Interviewer: How can a small helical binder cover a broad spread of greasy side chains while satisfying the polar and charged groups among them? That is the problem posed by the outer-membrane lipoprotein carrier protein of Helicobacter hepaticus.

The target sequence is: ENLQSIEADFEQIAVNEDGVPTRYEGHIIGKMPSKVKWDYKAPLQKEIYMNKNEVIMYEPRLEQVSHSRLKDKADFLSILKSAKKHNDGTYHTKVDGIEYVLFIDKAQKPERIEFVDSMGVKTTLKLKNVKLNGAISDKKFVFVPPQGVEIVELHSR

The 66-residue starting minibinder is: MSKEKILKILFYGLSSYGANSEIQKLEKEILKLKKKGKLTKEEEKKYQQEIFELYVDFVEKFRRSL

Co-folded model of the target and the binder:
Amino acid sequence: ENLQSIEADFEQIAVNEDGVPTRYEGHIIGKMPSKVKWDYKAPLQKEIYMNKNEVIMYEPRLEQVSHSRLKDKADFLSILKSAKKHNDGTYHTKVDGIEYVLFIDKAQKPERIEFVDSMGVKTTLKLKNVKLNGAISDKKFVFVPPQGVEIVELHSR
Amino acid sequence: MSKEKILKILFYGLSSYGANSEIQKLEKEILKLKKKGKLTKEEEKKYQQEIFELYVDFVEKFRRSL
């Protein structure tokens, strides 16, 4: 059974070195192939669209759209060919030296992801109301700029 | 469905934004300055563009790792 789509509410807690947590919340939708939209509602409103090699971030309060095209050339294939299931039922993967731990609920749906970055910032991403393989219109992944909004073309560093 | 595919989807957006130490530090500074009324809209736009560049860089590295 293949993943065709995912829809969920999320809550993200990030705790940095000063111990003061930052809480993010919003909604995510994803659809194969390669379509994702993150709708952040707090603490600052943002919409992030990813489709193939396009990345768009829209900040409605700022009336700002940032756009970039990801580079097509990949220098190597990652060893992240599969997440590994551990004896406790979690799935572990390592990306760029950071270990990500995925927790699965009793219904075999993603429950949360936890990781600690190289600076010791712990992040917990909790998913709620997860729906897998529901119908999601392709139009929900297409960003249509509001009239008069400035588009800024940016590049990765 | 492969759990690997679920993991890829979750990593694309959220694990880059807000989870990266540099992005988190910039976002917290923006929030502090806004609360104190010491951040113009133009300054906020510039910080958010910087955050976007960091986010794109992370997404490119993450994608290459897959």

Designer: Every structure and binding outcome here is computed, and none is measured. Each variant is built on and compared with the reference, the best design so far. Swaps always name binder residues.

Interviewer: What do Y12F and V56A do?

Designer: They are predicted to be tolerated, and the reference stays. In helix 1, F12 keeps the tyrosine's contact with target V36 and adds I6 and G30. In helix 3, alanine gives up most of valine's packing against target V55, S68 and S156. The effects may cancel.

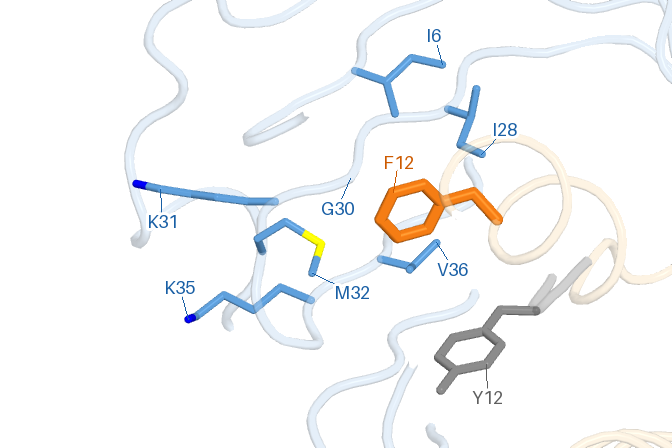
Y12F near target I6, G30 and V36, with the old side chain gray, the new one orange and target residues blue. Each close-up shows one of several predicted models, with close polar atoms joined by dashes; a bond that most other predictions lack is treated as absent in the text.

Interviewer: And M1R with L10M?

Designer: The prediction is neutral, so neither is kept. R1 reaches target Q108, where methionine has no stable partner. M10 retains leucine's contacts with target L102 and I113 and adds P110 and L127, without evident benefit.

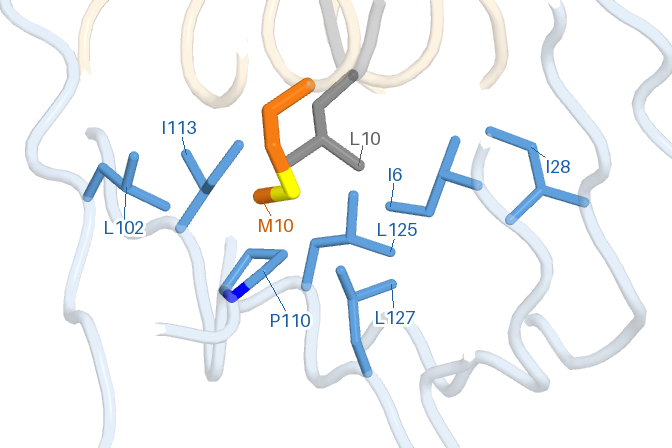
L10M among target L102, P110, I113 and L127.

Interviewer: What about F11R with K45T?

Designer: That is a large predicted loss, with no reliable placement of the binder. In the reference, K45 in helix 3 lies against target L62 and Q64, while F11 in helix 1 has no lasting contact. Arginine may be costly near a greasy surface, but either swap could be responsible.

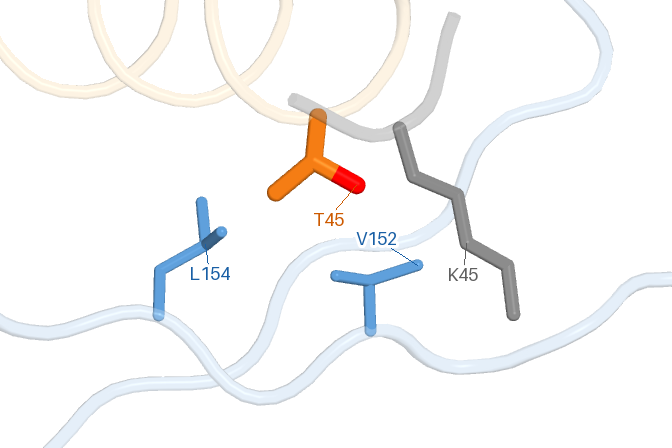
K45T, with the old binder overlaid on the new pose, near target V152 and L154.

Interviewer: How do L7Y and E60Y fare?

Designer: They bring no predicted change. Y7 extends leucine's contact with target A83 to I79, L80 and K81. Y60 stays against target L70, trading a hydrogen bond to the K71 backbone for one to D72. The reference stands.

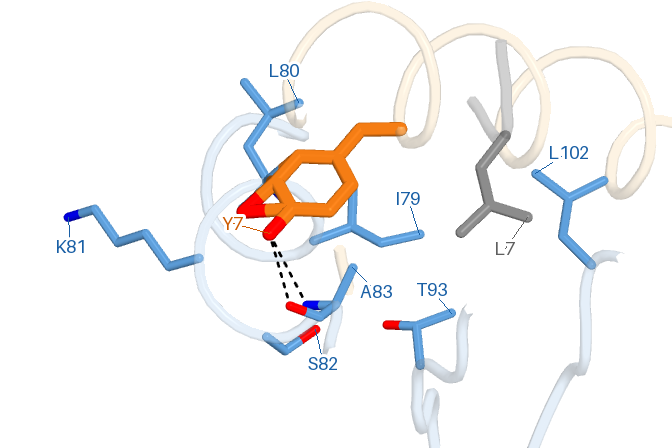
L7Y beside target I79, L80, K81 and A83.

Interviewer: And S65T with L66Y, at the C-terminus?

Designer: This variant is predicted to be tolerated, but is not kept. The old residues only graze the target. T65 now meets target D96, and Y66 covers target I79, L80 and V95. Contacts lost elsewhere may offset these.

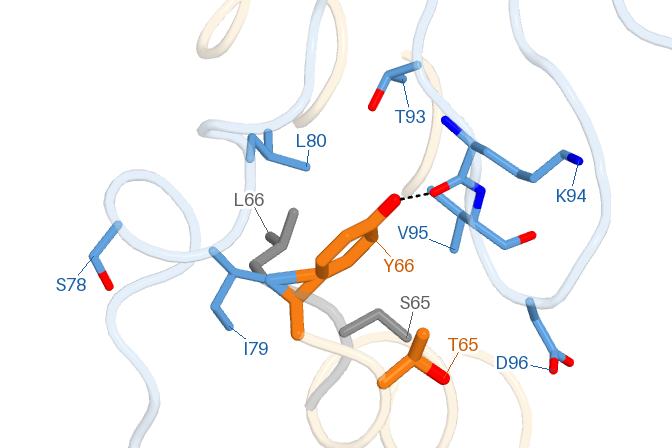
L66Y and S65T near target I79, L80, V95 and D96.

Interviewer: What does G18P do in the loop after helix 1?

Designer: It gives a slight predicted gain and enters the reference. Glycine only brushes target Q12 and Y24, whereas proline rests against both and Y40. Its ring probably supplies missing nonpolar surface, and may also steady the loop.

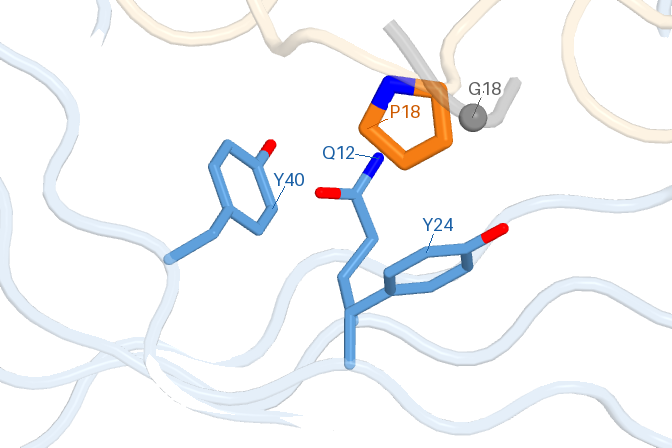
G18P beside target Q12, Y24 and Y40.

Interviewer: What about L10W?

Designer: Tryptophan is predicted to be tolerated, no more, so leucine stays. It keeps target T93, L102 and I113 and reaches others, including I79 and Y100. Binder S15 and S16 lose hydrogen bonds, so accommodating the bulk may have a price.

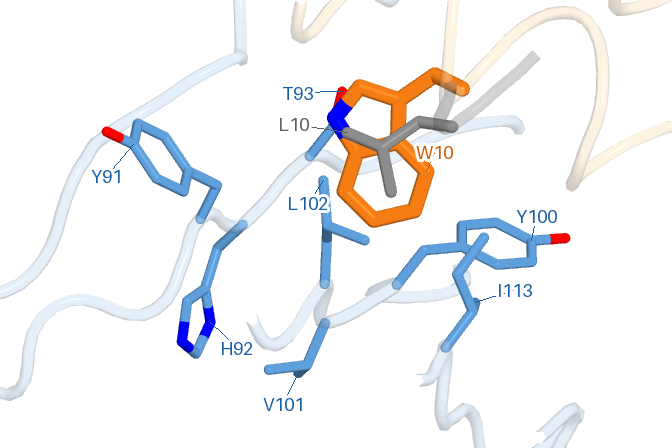
L10W among target T93, Y100, L102 and I113.

Interviewer: And L14I with F52H?

Designer: The predicted effect is neutral, and the reference holds. Either isomer at 14 touches target Y100. H52 preserves phenylalanine's contacts, including target V55 and M57, and adds hydrogen bonds to S66 and S68. Those may only repay the cost of taking a polar ring out of water.

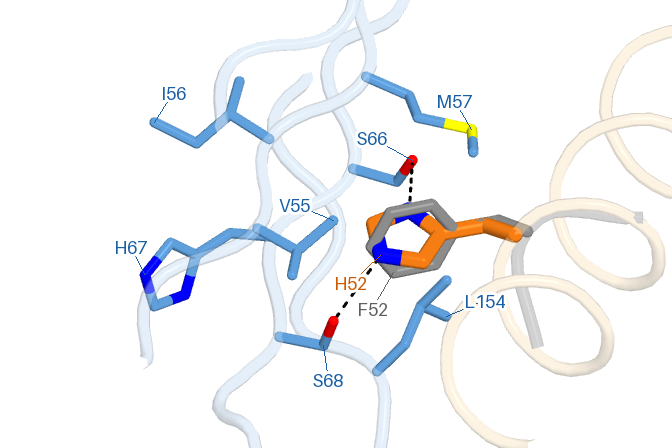
F52H against target V55, M57, S66 and S68.

Interviewer: What happens with Q24N and Q48R?

Designer: The pair is predicted to be damaging. In helix 2, the shorter N24 loses glutamine's hydrogen bond to target T123. In helix 3, R48 gains a salt bridge to target E59, but replaces a hydrogen bond to target K46 with a nearby like charge. Either cost could explain it.

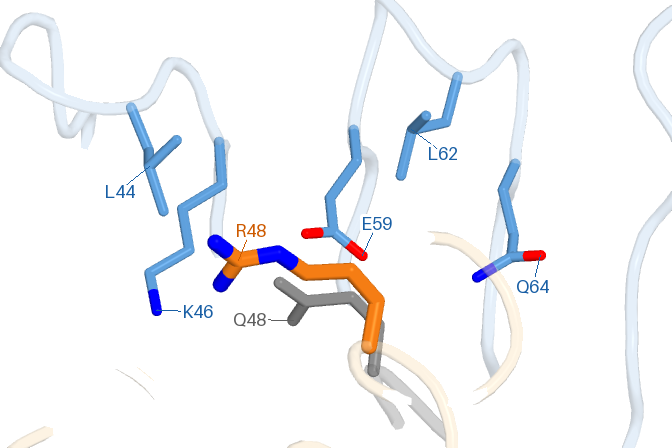
Q48R near target L44, K46, E59 and L62.

Interviewer: And P18D with Q24K?

Designer: That variant is a predicted loss. D18 hydrogen-bonds to target Q12 but abandons proline's contacts with target Y24 and Y40. K24 keeps the bond to target T123 and pairs with D117. Losing the aromatic neighbours may hurt, though the whole pose shifts, which blurs the cause.

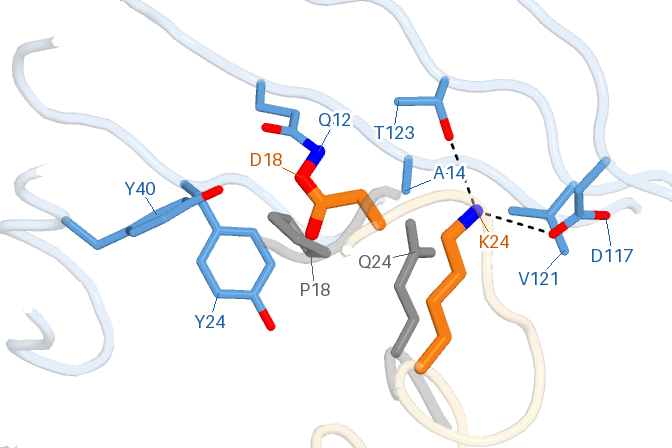
Q24K and P18D with target Q12, Y24, Y40, D117 and T123.

Interviewer: What does R64K do?

Designer: It is predicted to be tolerated, leaving the reference unchanged. Near the end of helix 3, the side chain keeps its charge and moves from target D72 to K73.

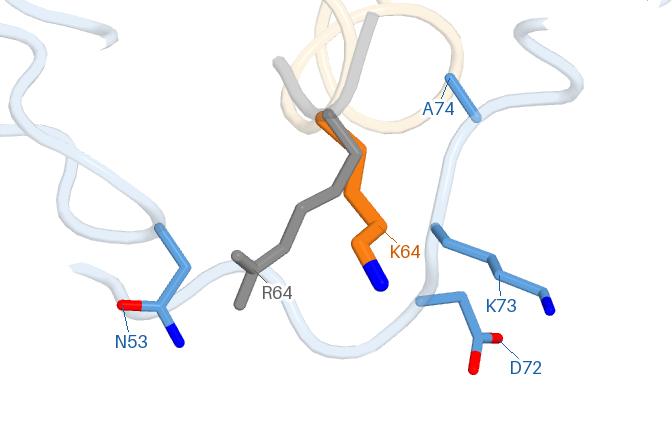
R64K near target D72 and K73.

Interviewer: And K61D, in the same helix?

Designer: This swap is predicted to be damaging. Lysine forms a salt bridge with target D96, while aspartate finds no stable partner. Reversing the charge probably removes a useful attraction.

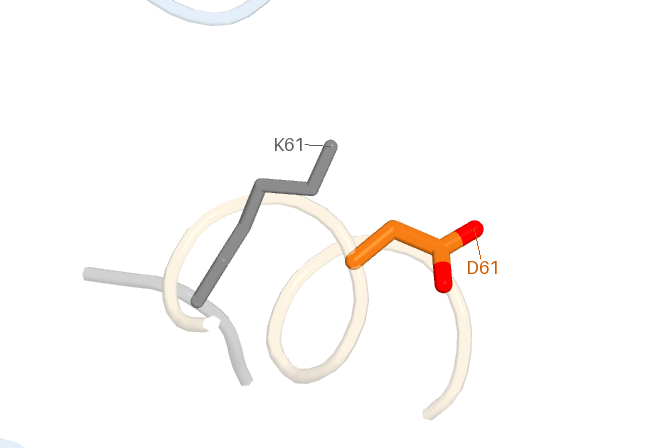
K61D, with the old binder overlaid on the new pose and no target residue close enough to draw.

Interviewer: How about S15L with E60Q?

Designer: No change is predicted, and neither is kept. L15 forfeits serine's hydrogen bonds to target W38 and hardly engages it. Q60 keeps target L70 and the K71 backbone bond, and adds a bond to S156, which might compensate.

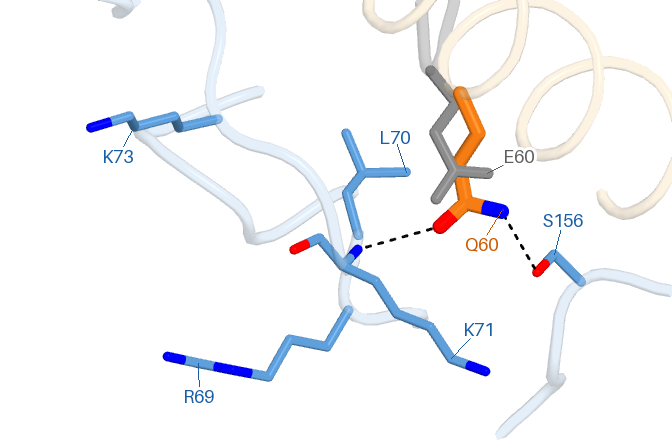
E60Q beside target L70, K71 and S156.

Interviewer: What comes of G13L with Y17P?

Designer: A slight predicted gain, and both join the reference. Where glycine scarcely reaches the target, L13 nestles against target I113, L125 and L127. P17 keeps target I48 but sheds tyrosine's contacts with Y40, K46 and M57. Leucine may fill a hydrophobic gap and favor helix 1, but the swaps are not separated.

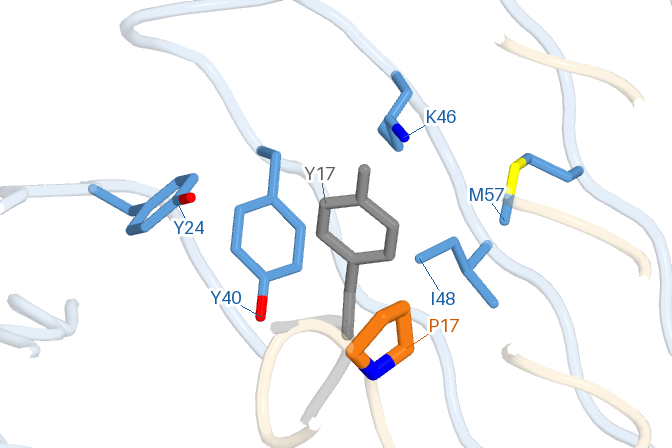
Y17P near target Y40, K46, I48 and M57.

Interviewer: And P18L with F62Y?

Designer: Together they are predicted to be advantageous and are carried forward. In the outgoing reference, P18 no longer has a stable contact. L18 recovers target Q12, Y24 and Y40, and its backbone hydrogen-bonds to Q12. Y62 keeps target V95 and exchanges Y100 for I79. Leucine plausibly suits the altered loop, although tyrosine may contribute.

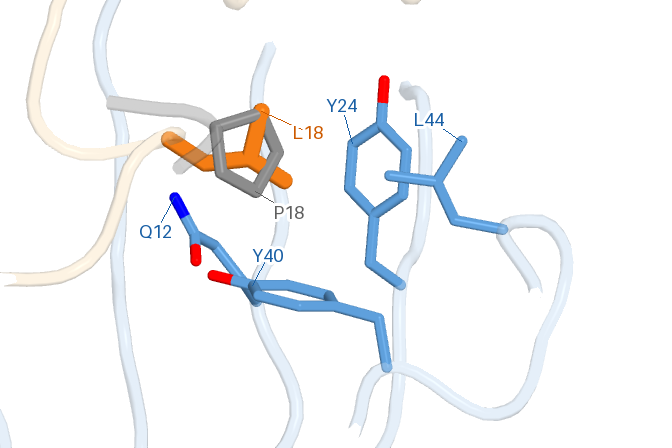
P18L beside target Q12, Y24 and Y40.

Interviewer: What about K5E with L7E in helix 1?

Designer: They are predicted to be tolerated, and the reference stays. E5 leaves target L3 and approaches the like charge of target E1. E7 keeps target L80 but loses I79. These contacts do not explain the lack of a penalty.

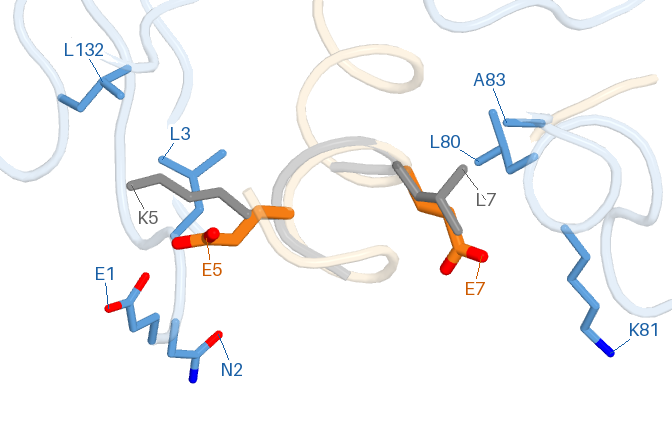
K5E and L7E near target E1, L3 and L80.

Interviewer: And K5E with L18P?

Designer: Here the predicted loss is large. Proline keeps only target Q12, losing leucine's backbone bond and its contacts with target Y24 and Y40. E5 retains target L3 and again sits near E1. Since K5E is tolerated alongside L7E, L18P is the likelier cause. Proline improves on glycine next to binder Y17, but consecutive prolines may constrain the loop too much.

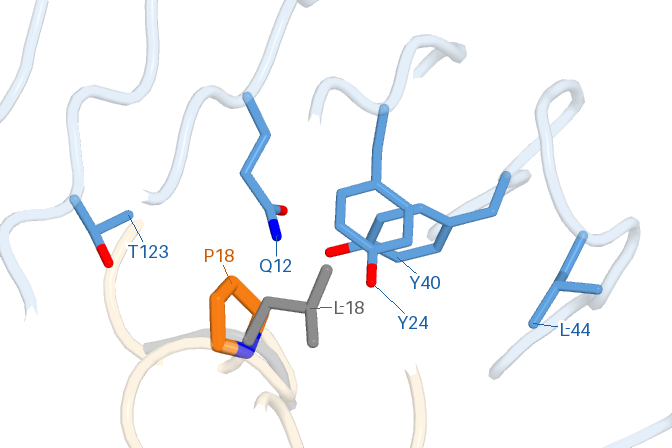
L18P near target Q12, Y24 and Y40.

Interviewer: What does D57E do?

Designer: It is neutral in the prediction and is not kept. Aspartate in helix 3 only skims target S156 and R157, and glutamate makes no lasting contact, so little seems at stake.

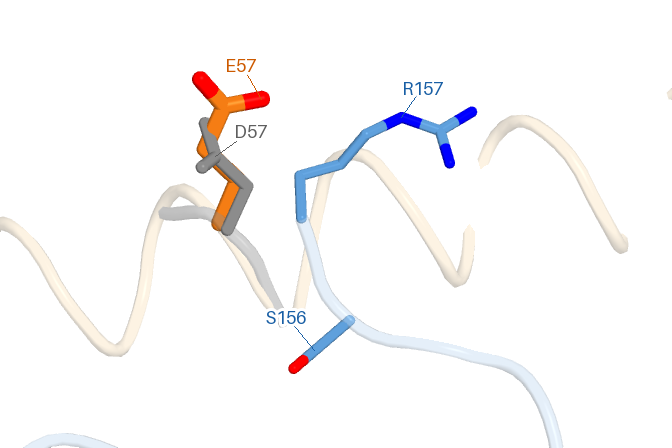
D57E near target S156 and R157.

Interviewer: Which design comes out best overall?

Designer: The one carrying G13L, Y17P, G18L and F62Y, a large predicted gain over the start, with a confidently modelled interface.

Its sequence is: MSKEKILKILFYLLSSPLANSEIQKLEKEILKLKKKGKLTKEEEKKYQQEIFELYVDFVEKYRRSL

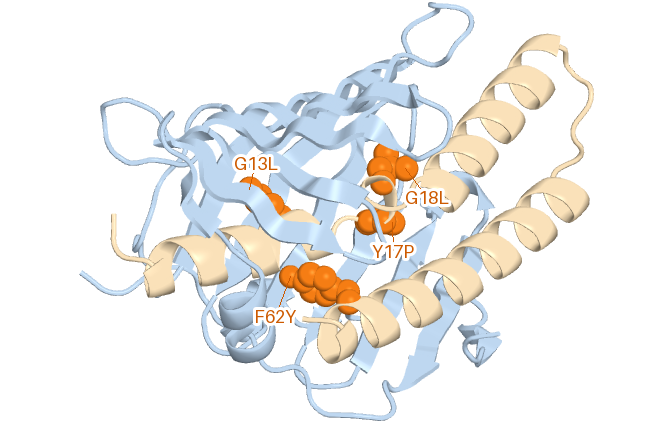
The whole final complex, with the target pale blue, the binder pale orange and side chains that differ from the start as orange spheres.

Interviewer: So what does this target want from a binder?

Designer: The predictions favor nonpolar side chains around the end of helix 1: leucine at 13 against target I113 and L127, and leucine at 18 against target Y24 and Y40. They arrive with P17 and Y62 respectively, so the credit is shared.

Much of the remaining modelled interface rests on binder L10 against target L102, an aromatic ring at 12 against target V36, and a ring at 52 over target V55 and M57. Extra bulk at 7, 10 or 66 brings no evident benefit.

Among polar positions, the predictions favor keeping binder Q24 for target T123 and binder Q48 for target K46, though the evidence comes from paired swaps. They prefer lysine to aspartate at 61, even though its salt bridge is not a steady feature of the final interface. They disfavor combining F11R with K45T, and variants that pull position 18 away from the target's two tyrosines.